# Substitutions in a minibinder against an AAA+ ATPase domain

The target is an AAA+ ATPase domain-containing protein from Betaproteobacteria.

Target sequence: MTWIRRQQNLIIQGATGVGKTWLACAFGQQACRLKMPVLFYRASDLYGAITESLLDGSLPALKLSLSKPSLLILDDLGLGEMNQHASQFLLDVIDRRMRTGSLLITTQYPTDQWHGFFPDPTLADAILDRVVHQSHRLSLKGESMRKTMARKKMQSS

Starting binder sequence: MKKLLDLEVDFDSEEVKKEGKKRGKKIFEENKKESEEMFKHPPVIDLEKPYRALYIAEKIMKLIDKN

Backbone model:
């Protein structure tokens, strides 16, 4: 796990259902086996946590908890989900983690579309510059899920 | 000094499937208790995808370590 000790990041890009979360968890499991603290958040759950922490005044505690682990995994980062406040909070976390930890990000979008994740192009540029500059990139493929999308059993709630 | 990877990875390749099946059988038997605690529900042993992911992660880490 030398990439974590080097504070390098890992980006896993690929279509929904091709194994991105499985691979992110595999990297997380390997870090845990080497006794490196790991924190996993789905991007939507992180947005919820930021919103709740703003309302109840616990935002500093959340920021600290996100800054401590050797590896922070953000799963399923997507378009248009972050408002200005959440985006600024994420940038603050990324800044605090520089030289102390690594990010693993999974998304279905290539990095040239990541500006759409954030409402402000300047904020988006700041985040991208910090995350992508020191990142390994994996483009994960596995198209078998599209061939099985006629299975109605997978759409039951 | 270190080179950053930019790779395409096929989760469904024959090599990855073969290793996923092989490792899934081995790792399941070696790590029954640890796996249950880590996931709260063990991955079903008939799902090889977690073990494909472990094989891929191991290969990627070796490539990163090489420079």
């Amino acid at each position: 796990m030398t990439w974590i000790r080097r504070q390098q990041n890992l980006i896993i890009q690929g279509a929904t259902g091709v194994g991105k979360t499985w691979l992110a968890c595999a990297f997380g499991q390997q870090a845990c086996r080497l006794k490196m603290p790991v924190l996993f958040y789905r991007a939507s759950d992180l947005y919820g946590a930021i919103t709740e922490s703003l309302l109840d005044g616990s935002l500093p505690a959340l920021k600290l908890s996100l800054s401590k682990p050797s590896l922070l995994i953000l799963d399923d980062l997507g378009l248009g989900e972050m408002n200005q406040h959440a985006s600024q909070f994420l940038l603050d976390v990324i800044d605090r983690r520089m030289r102390t930890g690594s990010l693993l990000i999974t998304t279905q979008y290539p990095t040239d579309q990541w500006h759409g994740f954030f409402p402000d192009p300047t904020l988006a540029d700041a985040i991208l510059d910090r995350v992508v500059h020191q990142s390994h990139r994996l483009s994960l493929k596995g198209e078998s899920m599209r061939k099985t999308m006629a299975r109605k059993k997978m759409q039951s709630s | 000094m270190k080179k950053l990877l930019d790779l395409e990875v096929d989760f469904d390749s024959e090599e990855v499937k073969k290793e996923g099946k092989k490792r899934g059988k081995k790792i399941f038997e070696e790590n029954k208790k640890e796996s249950e605690e880590m996931f709260k529900h063990p991955p079903v042993i008939d799902l090889e995808k977690p073990y494909r992911a472990l094989y891929i992660a191991e290969k990627i880490m070796k490539l990163i370590d090489k420079n």

However believable they look, the structures and binding effects described here were computed, not measured.

## The third helix and the edge strand

The first variant, D6→G + A57→D, ranked worse than the starting design, which remained the template (the best design so far). In the binder's strand, D6 had rested against target R137, while A57, in the third helix, lay against target A26 and F27. The variant could not be placed reliably. Burying a charge on that nonpolar patch was probably costly, though glycine may also have loosened the strand.

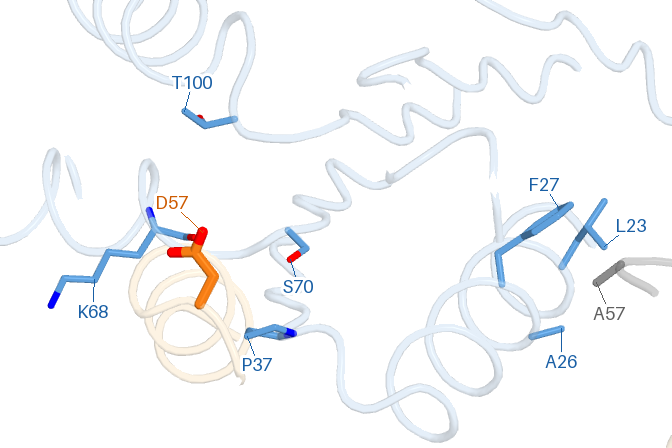
A57→D overlaid on the earlier pose near target L23, A26 and F27, with the old side chain gray, the new one orange and target residues blue. The close-ups each come from a single predicted structure, whose polar contacts are dashed; the text follows the consensus of the predictions, so the two can differ.

Predicted affinity also fell with K3→R + A57→L, and the binding pose became uncertain. K3, in the binder's N-terminal loop, had only grazed target H136. Leucine suits nonpolar surroundings, so if position 57 was responsible, the space beside target A26 and F27 may have been too tight for it.

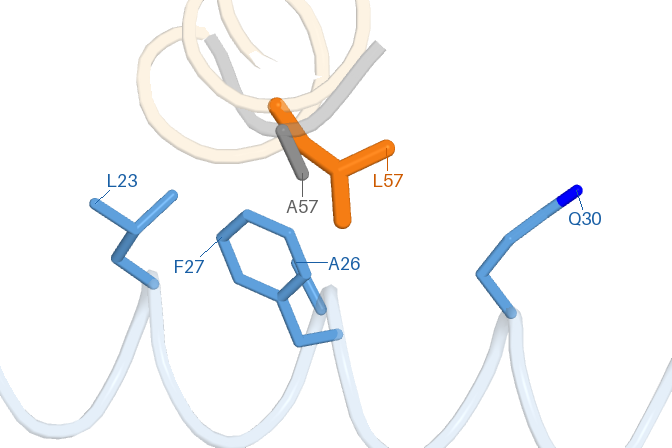
A57→L beside target L23, A26, F27 and Q30.

I60→A + M61→F was expected to reduce affinity. Both positions lie in the third helix, where I60 had covered target F27 and L138, and M61 had met target M1, F27 and Q30. No dependable pose emerged. Alanine may have left a cavity, or the rigid phenylalanine may have fitted poorly where methionine could bend.

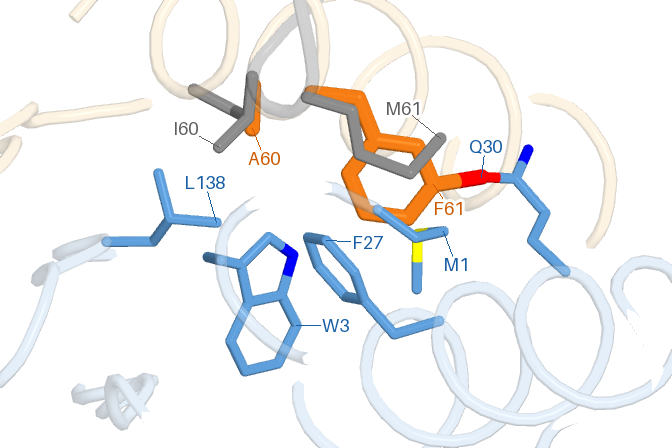
I60→A + M61→F among target M1, W3, F27, Q30 and L138.

The variant E8→L + I60→Y ranked worse, again without a settled pose. Leucine could not keep the salt bridge between the strand's E8 and target K141, and tyrosine brought a bulky, polar-tipped ring to the site on target F27 and L138. Either could account for the decline.

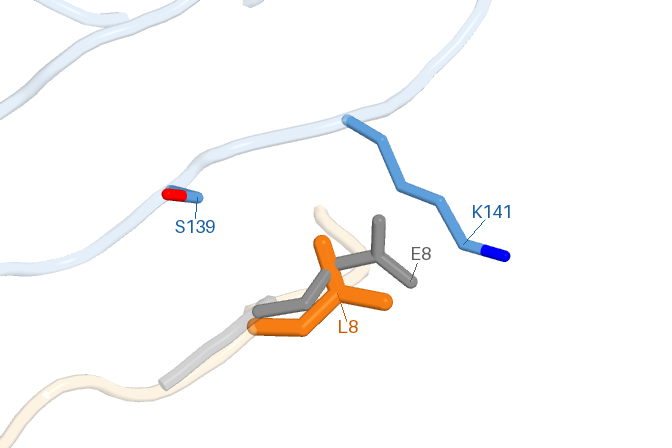
E8→L near target S139 and K141.

## Loops and the margins of the interface

With D12→N, predicted binding was essentially unchanged, and the template was kept. D12, in the loop after the strand, had touched target G142, whereas asparagine found no consistent partner. Binder E8 and F11 lost their contacts with target K141, and F11 left target L140, while binder L54 reached target Q30. This end of the interface seemed to tolerate some rearrangement.

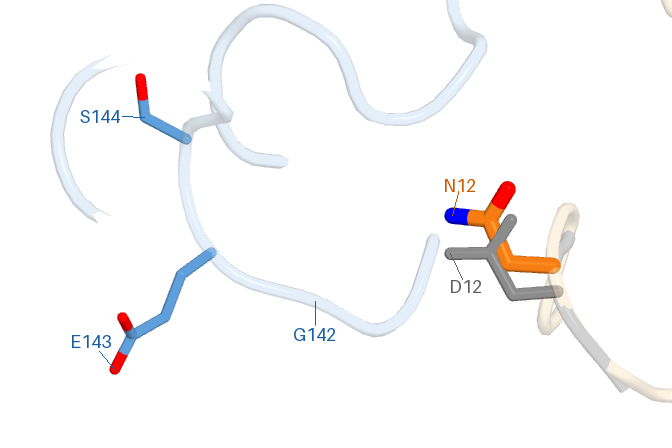
D12→N near target G142, E143 and S144.

Predicted affinity rose with V44→T, which became the template. Neither valine nor the similarly shaped but polar threonine made lasting target contact from this loop position. Binder K2 stopped resting against target R6, perhaps easing repulsion between positive charges, but the contacts do not really explain the gain.

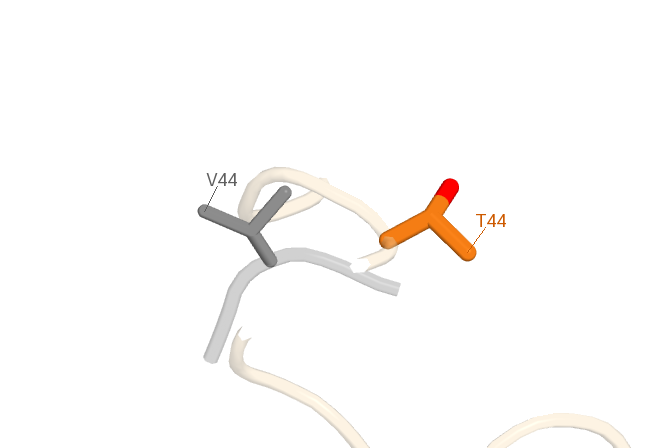
V44→T, with the old binder overlaid on the new pose and no target residue close enough to draw.

D65→A, at the end of the third helix, ranked about level with the template and was not retained. Aspartate had hydrogen-bonded to target T2, while alanine only brushed target T2 and R6. A hydrogen bond at the rim, where water competes for both partners, may have been worth little.

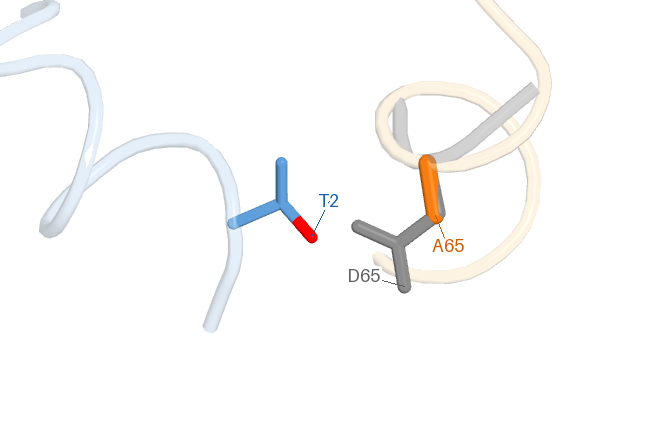
D65→A beside target T2.

## The strand pairing and the neighboring helix end

For K3→R + L7→N, predicted binding was reduced and no clear pose was found. The backbone of binder L7 had hydrogen-bonded to target R137 and S139, pairing the two strands. Asparagine has the same backbone groups but is more polar and favors strands less, which may have disturbed the pairing. K3→R had now appeared in two poorer variants, never alone, so its share was unknown.

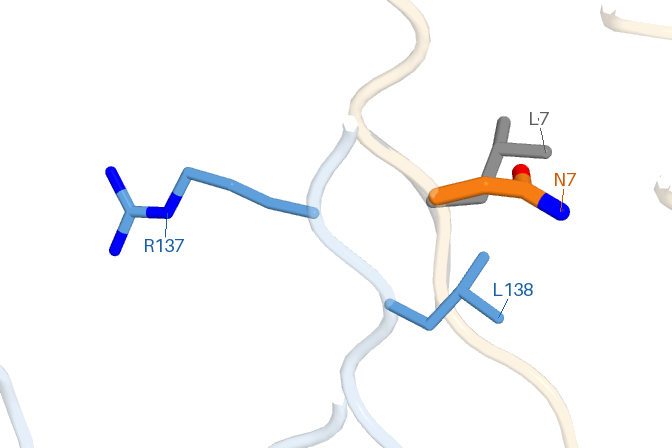
L7→N next to target R137 and L138.

Even the conservative I64→L ranked worse. Both isomers lay against target W3 and H136 from the end of the third helix. Binder L7 gained contact with target L138 as V9 lost it, and binder D65 bonded to the backbone of target T2. These exchanges give no clear cause, though isoleucine's branching may have fitted the site better.

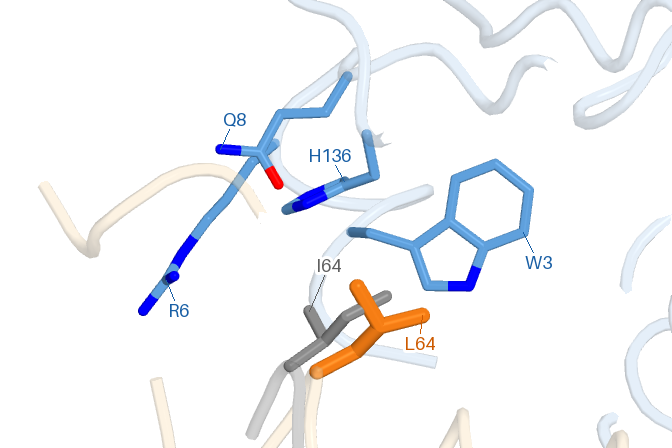
I64→L among target W3, R6, Q8 and H136.

Predicted affinity fell sharply with L4→V + V9→D, which had no trustworthy pose. Binder L4, just before the strand, had spread across target Q134, S135 and H136. Binder V9 had paired its backbone with target S139 and K141 while its side chain met L138 and L140. A charge against those leucines is the likelier culprit, but shortening L4 may have contributed.

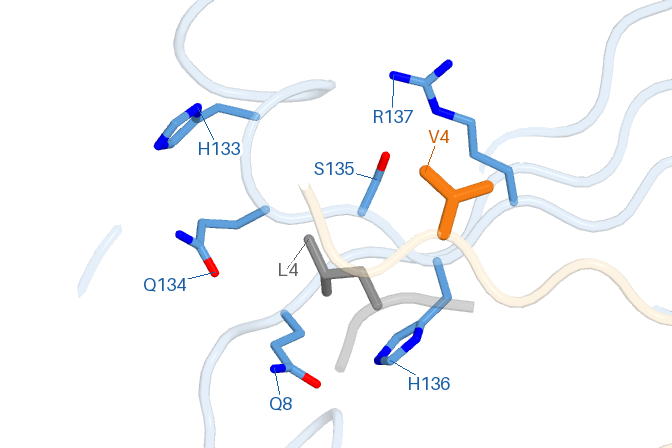
L4→V overlaid on the earlier pose near target Q134, S135, H136 and R137.

## Around target W22 and H136

P50→T + L54→I was expected to enhance affinity greatly and became the template. In the third helix, P50 had sat against target W22 and L54 against target A26. Their replacements made only glancing contact, T50 with W22 and I54 with A26 and Q29. Elsewhere, binder I27 and N31 reached target R33 and binder S35 reached target Q29, although binder M61 left target F27. The pair may have worked indirectly, letting the binder's middle segment settle onto the target.

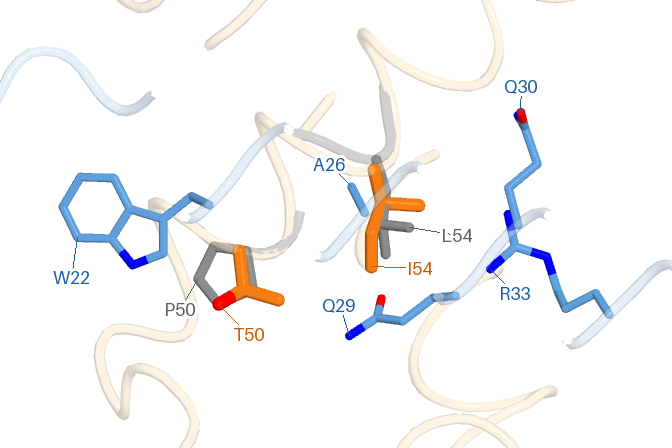
P50→T + L54→I near target W22, A26, Q29, Q30 and R33.

K3→Y + L4→N left predicted binding much as it was, so the template stood. The pose shifted: Y3 lay against target H136 and paired its backbone with R137, while N4 hydrogen-bonded to R137 instead of covering target Q134 through H136. Binder L5 left H136 and gained a backbone bond to target S139. The N-terminal segment had apparently slid along the target strand, exchanging one set of contacts for a comparable one.

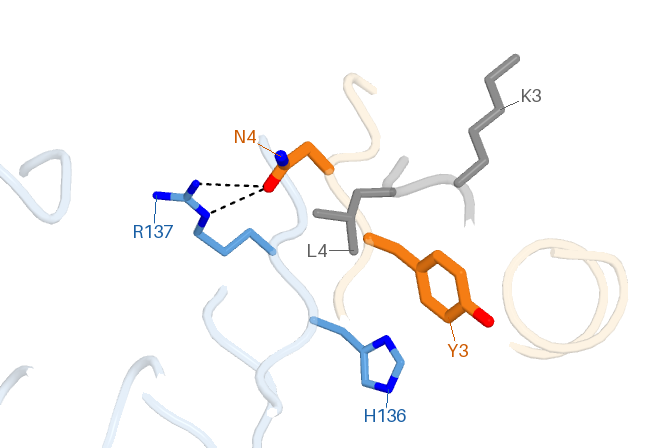
K3→Y + L4→N beside target H136 and R137, with the old binder overlaid on the new pose.

The variant F11→M + F39→N ranked far worse. In the loop after the strand, M11 kept phenylalanine's contacts with target L140 and K141 but lost target W22. In the second helix, F39 had covered target C25, G28, Q29 and F40, whereas asparagine held none of them steadily. Binder M38 also left target C32. Losing the broad nonpolar ring at 39 probably mattered more, though neither substitution was tested alone.

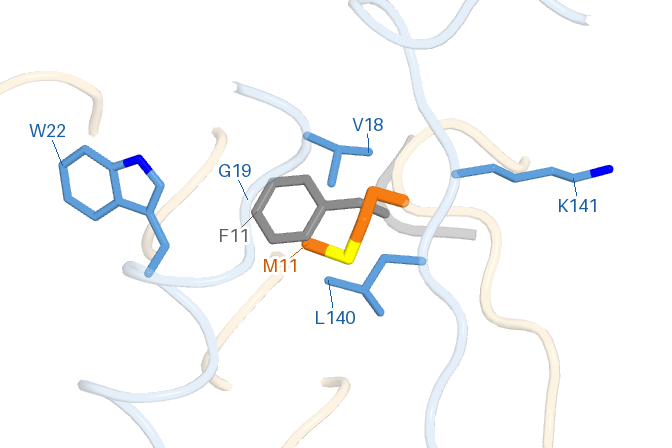
F11→M among target V18, G19, W22, L140 and K141.

Predicted binding was reduced by L5→A + I56→V. A5, just before the strand, kept leucine's backbone bonds to target H136 and R137 and still touched H136. V56, in the third helix, still met target L23. However, binder A53 lost target L23, A57 lost its backbone bond to target Q30, and I27 left target R33, though M61 regained target F27. The smaller side chains, taken together, may have altered how the helix sat.

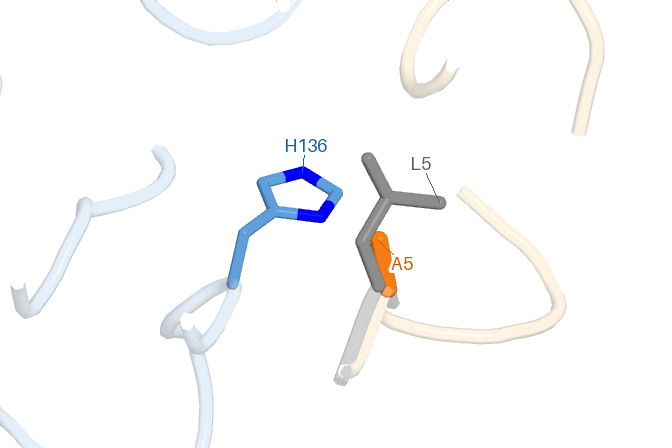
L5→A beside target H136.

## The face of the target's central helix

With K49→N + I54→Y, both in the third helix, predicted affinity fell. N49 touched target M145 rather than W22, where lysine's long aliphatic chain had rested. Y54 pressed against target A26 and Q29 and hydrogen-bonded to Q29, and binder N31 gained bonds to target Q29 and R33. Yet binder A57 and E58 lost their bonds to target Q30. The new polar contacts apparently did not repay what was given up.

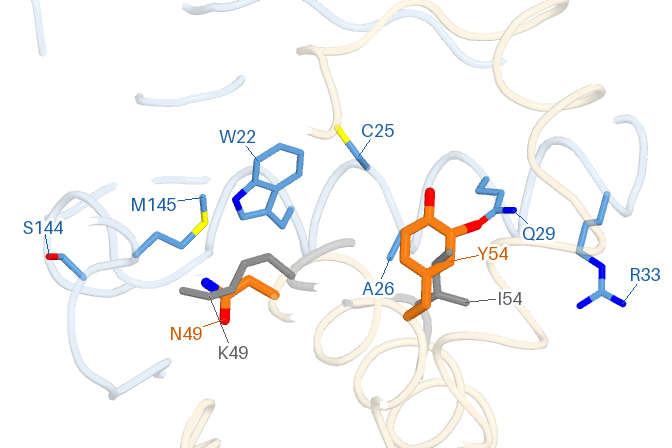
K49→N + I54→Y near target W22, A26, Q29, R33 and M145.

K3→E + I60→V ranked better and was carried forward as the template. E3 grazed target H136 just as lysine had, and V60 still covered target F27 and L138. Binder F28 reached target Q29 and M38 reached target K35 and M36, while binder I27 and S35 lost contacts. Valine preserved the branched, nonpolar character that alanine and tyrosine lacked, and glutamate may have suited nearby target arginines, but neither can be credited separately.

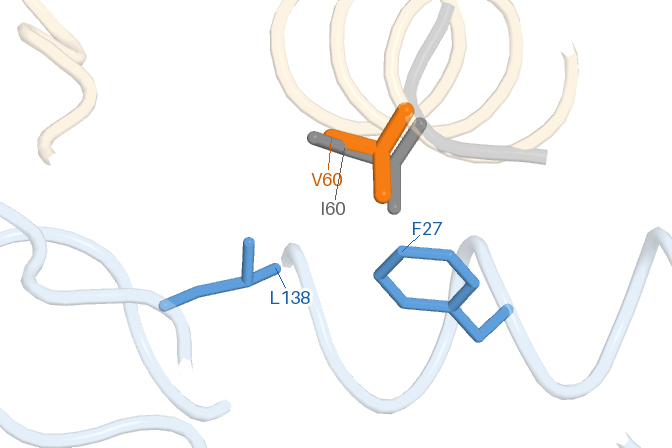
I60→V against target F27 and L138.

H41→Y + I56→V was expected to enhance affinity, and it became the template. In the loop after the second helix, histidine had met target L39 and Y41, whereas tyrosine lay on target C25 and F40. V56 stayed against target L23. Binder M38 joined the packing on C25, S35 hydrogen-bonded to target Q29 and E34 reached target R33, although binder F11 left target W22. Because I56→V had also appeared in a poorer variant, the larger ring at 41 is the more plausible source of the gain, without being proven so.

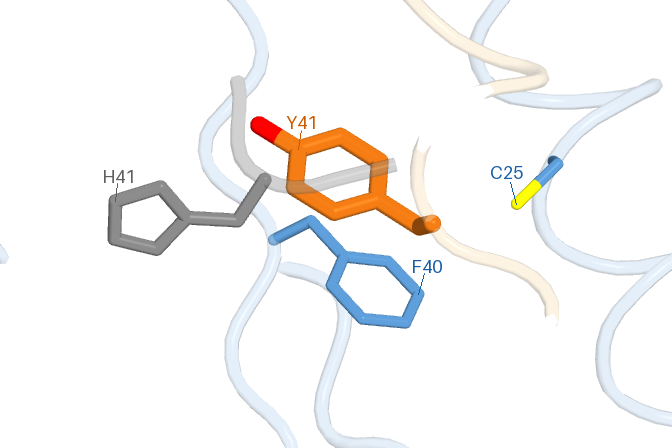
H41→Y against target C25 and F40, with the old binder overlaid on the new pose.

## The assembled interface

That variant was the best overall, ranking far above the starting design with a confidently predicted interface. It carried K3→E + H41→Y + V44→T + P50→T + L54→I + I56→V + I60→V.

Final binder sequence: MKELLDLEVDFDSEEVKKEGKKRGKKIFEENKKESEEMFKYPPTIDLEKTYRAIYVAEKVMKLIDKN

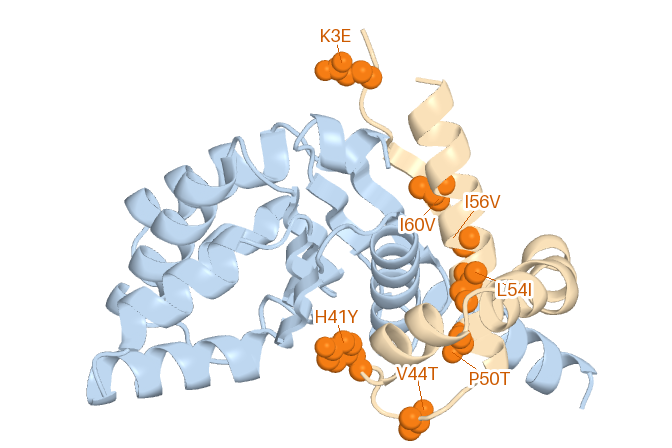
The final complex, with the target pale blue, the binder pale orange and side chains that differ from the start shown as orange spheres.

The predictions favor a binder that pairs its backbone with the target strand from H136 to K141. Nonpolar side chains at binder positions 7, 9 and 11 cover target L138 and L140, and E8 complements target K141. Variants placing asparagine at 7 or aspartate at 9 fared poorly, each alongside another substitution.

In the third helix, the predictions favor compact nonpolar residues: alanines at 53 and 57 and valines at 56 and 60 against target W22, L23, A26, F27 and L138, with isoleucine rather than leucine at 64 against target W3 and H136. Charge or bulk at 57, and alanine or tyrosine at 60, appear best avoided, though these too were tried only in pairs.

The binder's middle segment seems to need large nonpolar or aromatic side chains, M38, F39 and Y41, over the target patch around C25 and F40. Binder K49 and T50 engage target W22, and the polar S35 and E58 answer target Q29, Q30 and R33. Rim positions 12 and 65 tolerated losing their charges. Overall, the predictions favor preserving the strand pairing and close nonpolar packing over adding hydrogen bonds at their expense.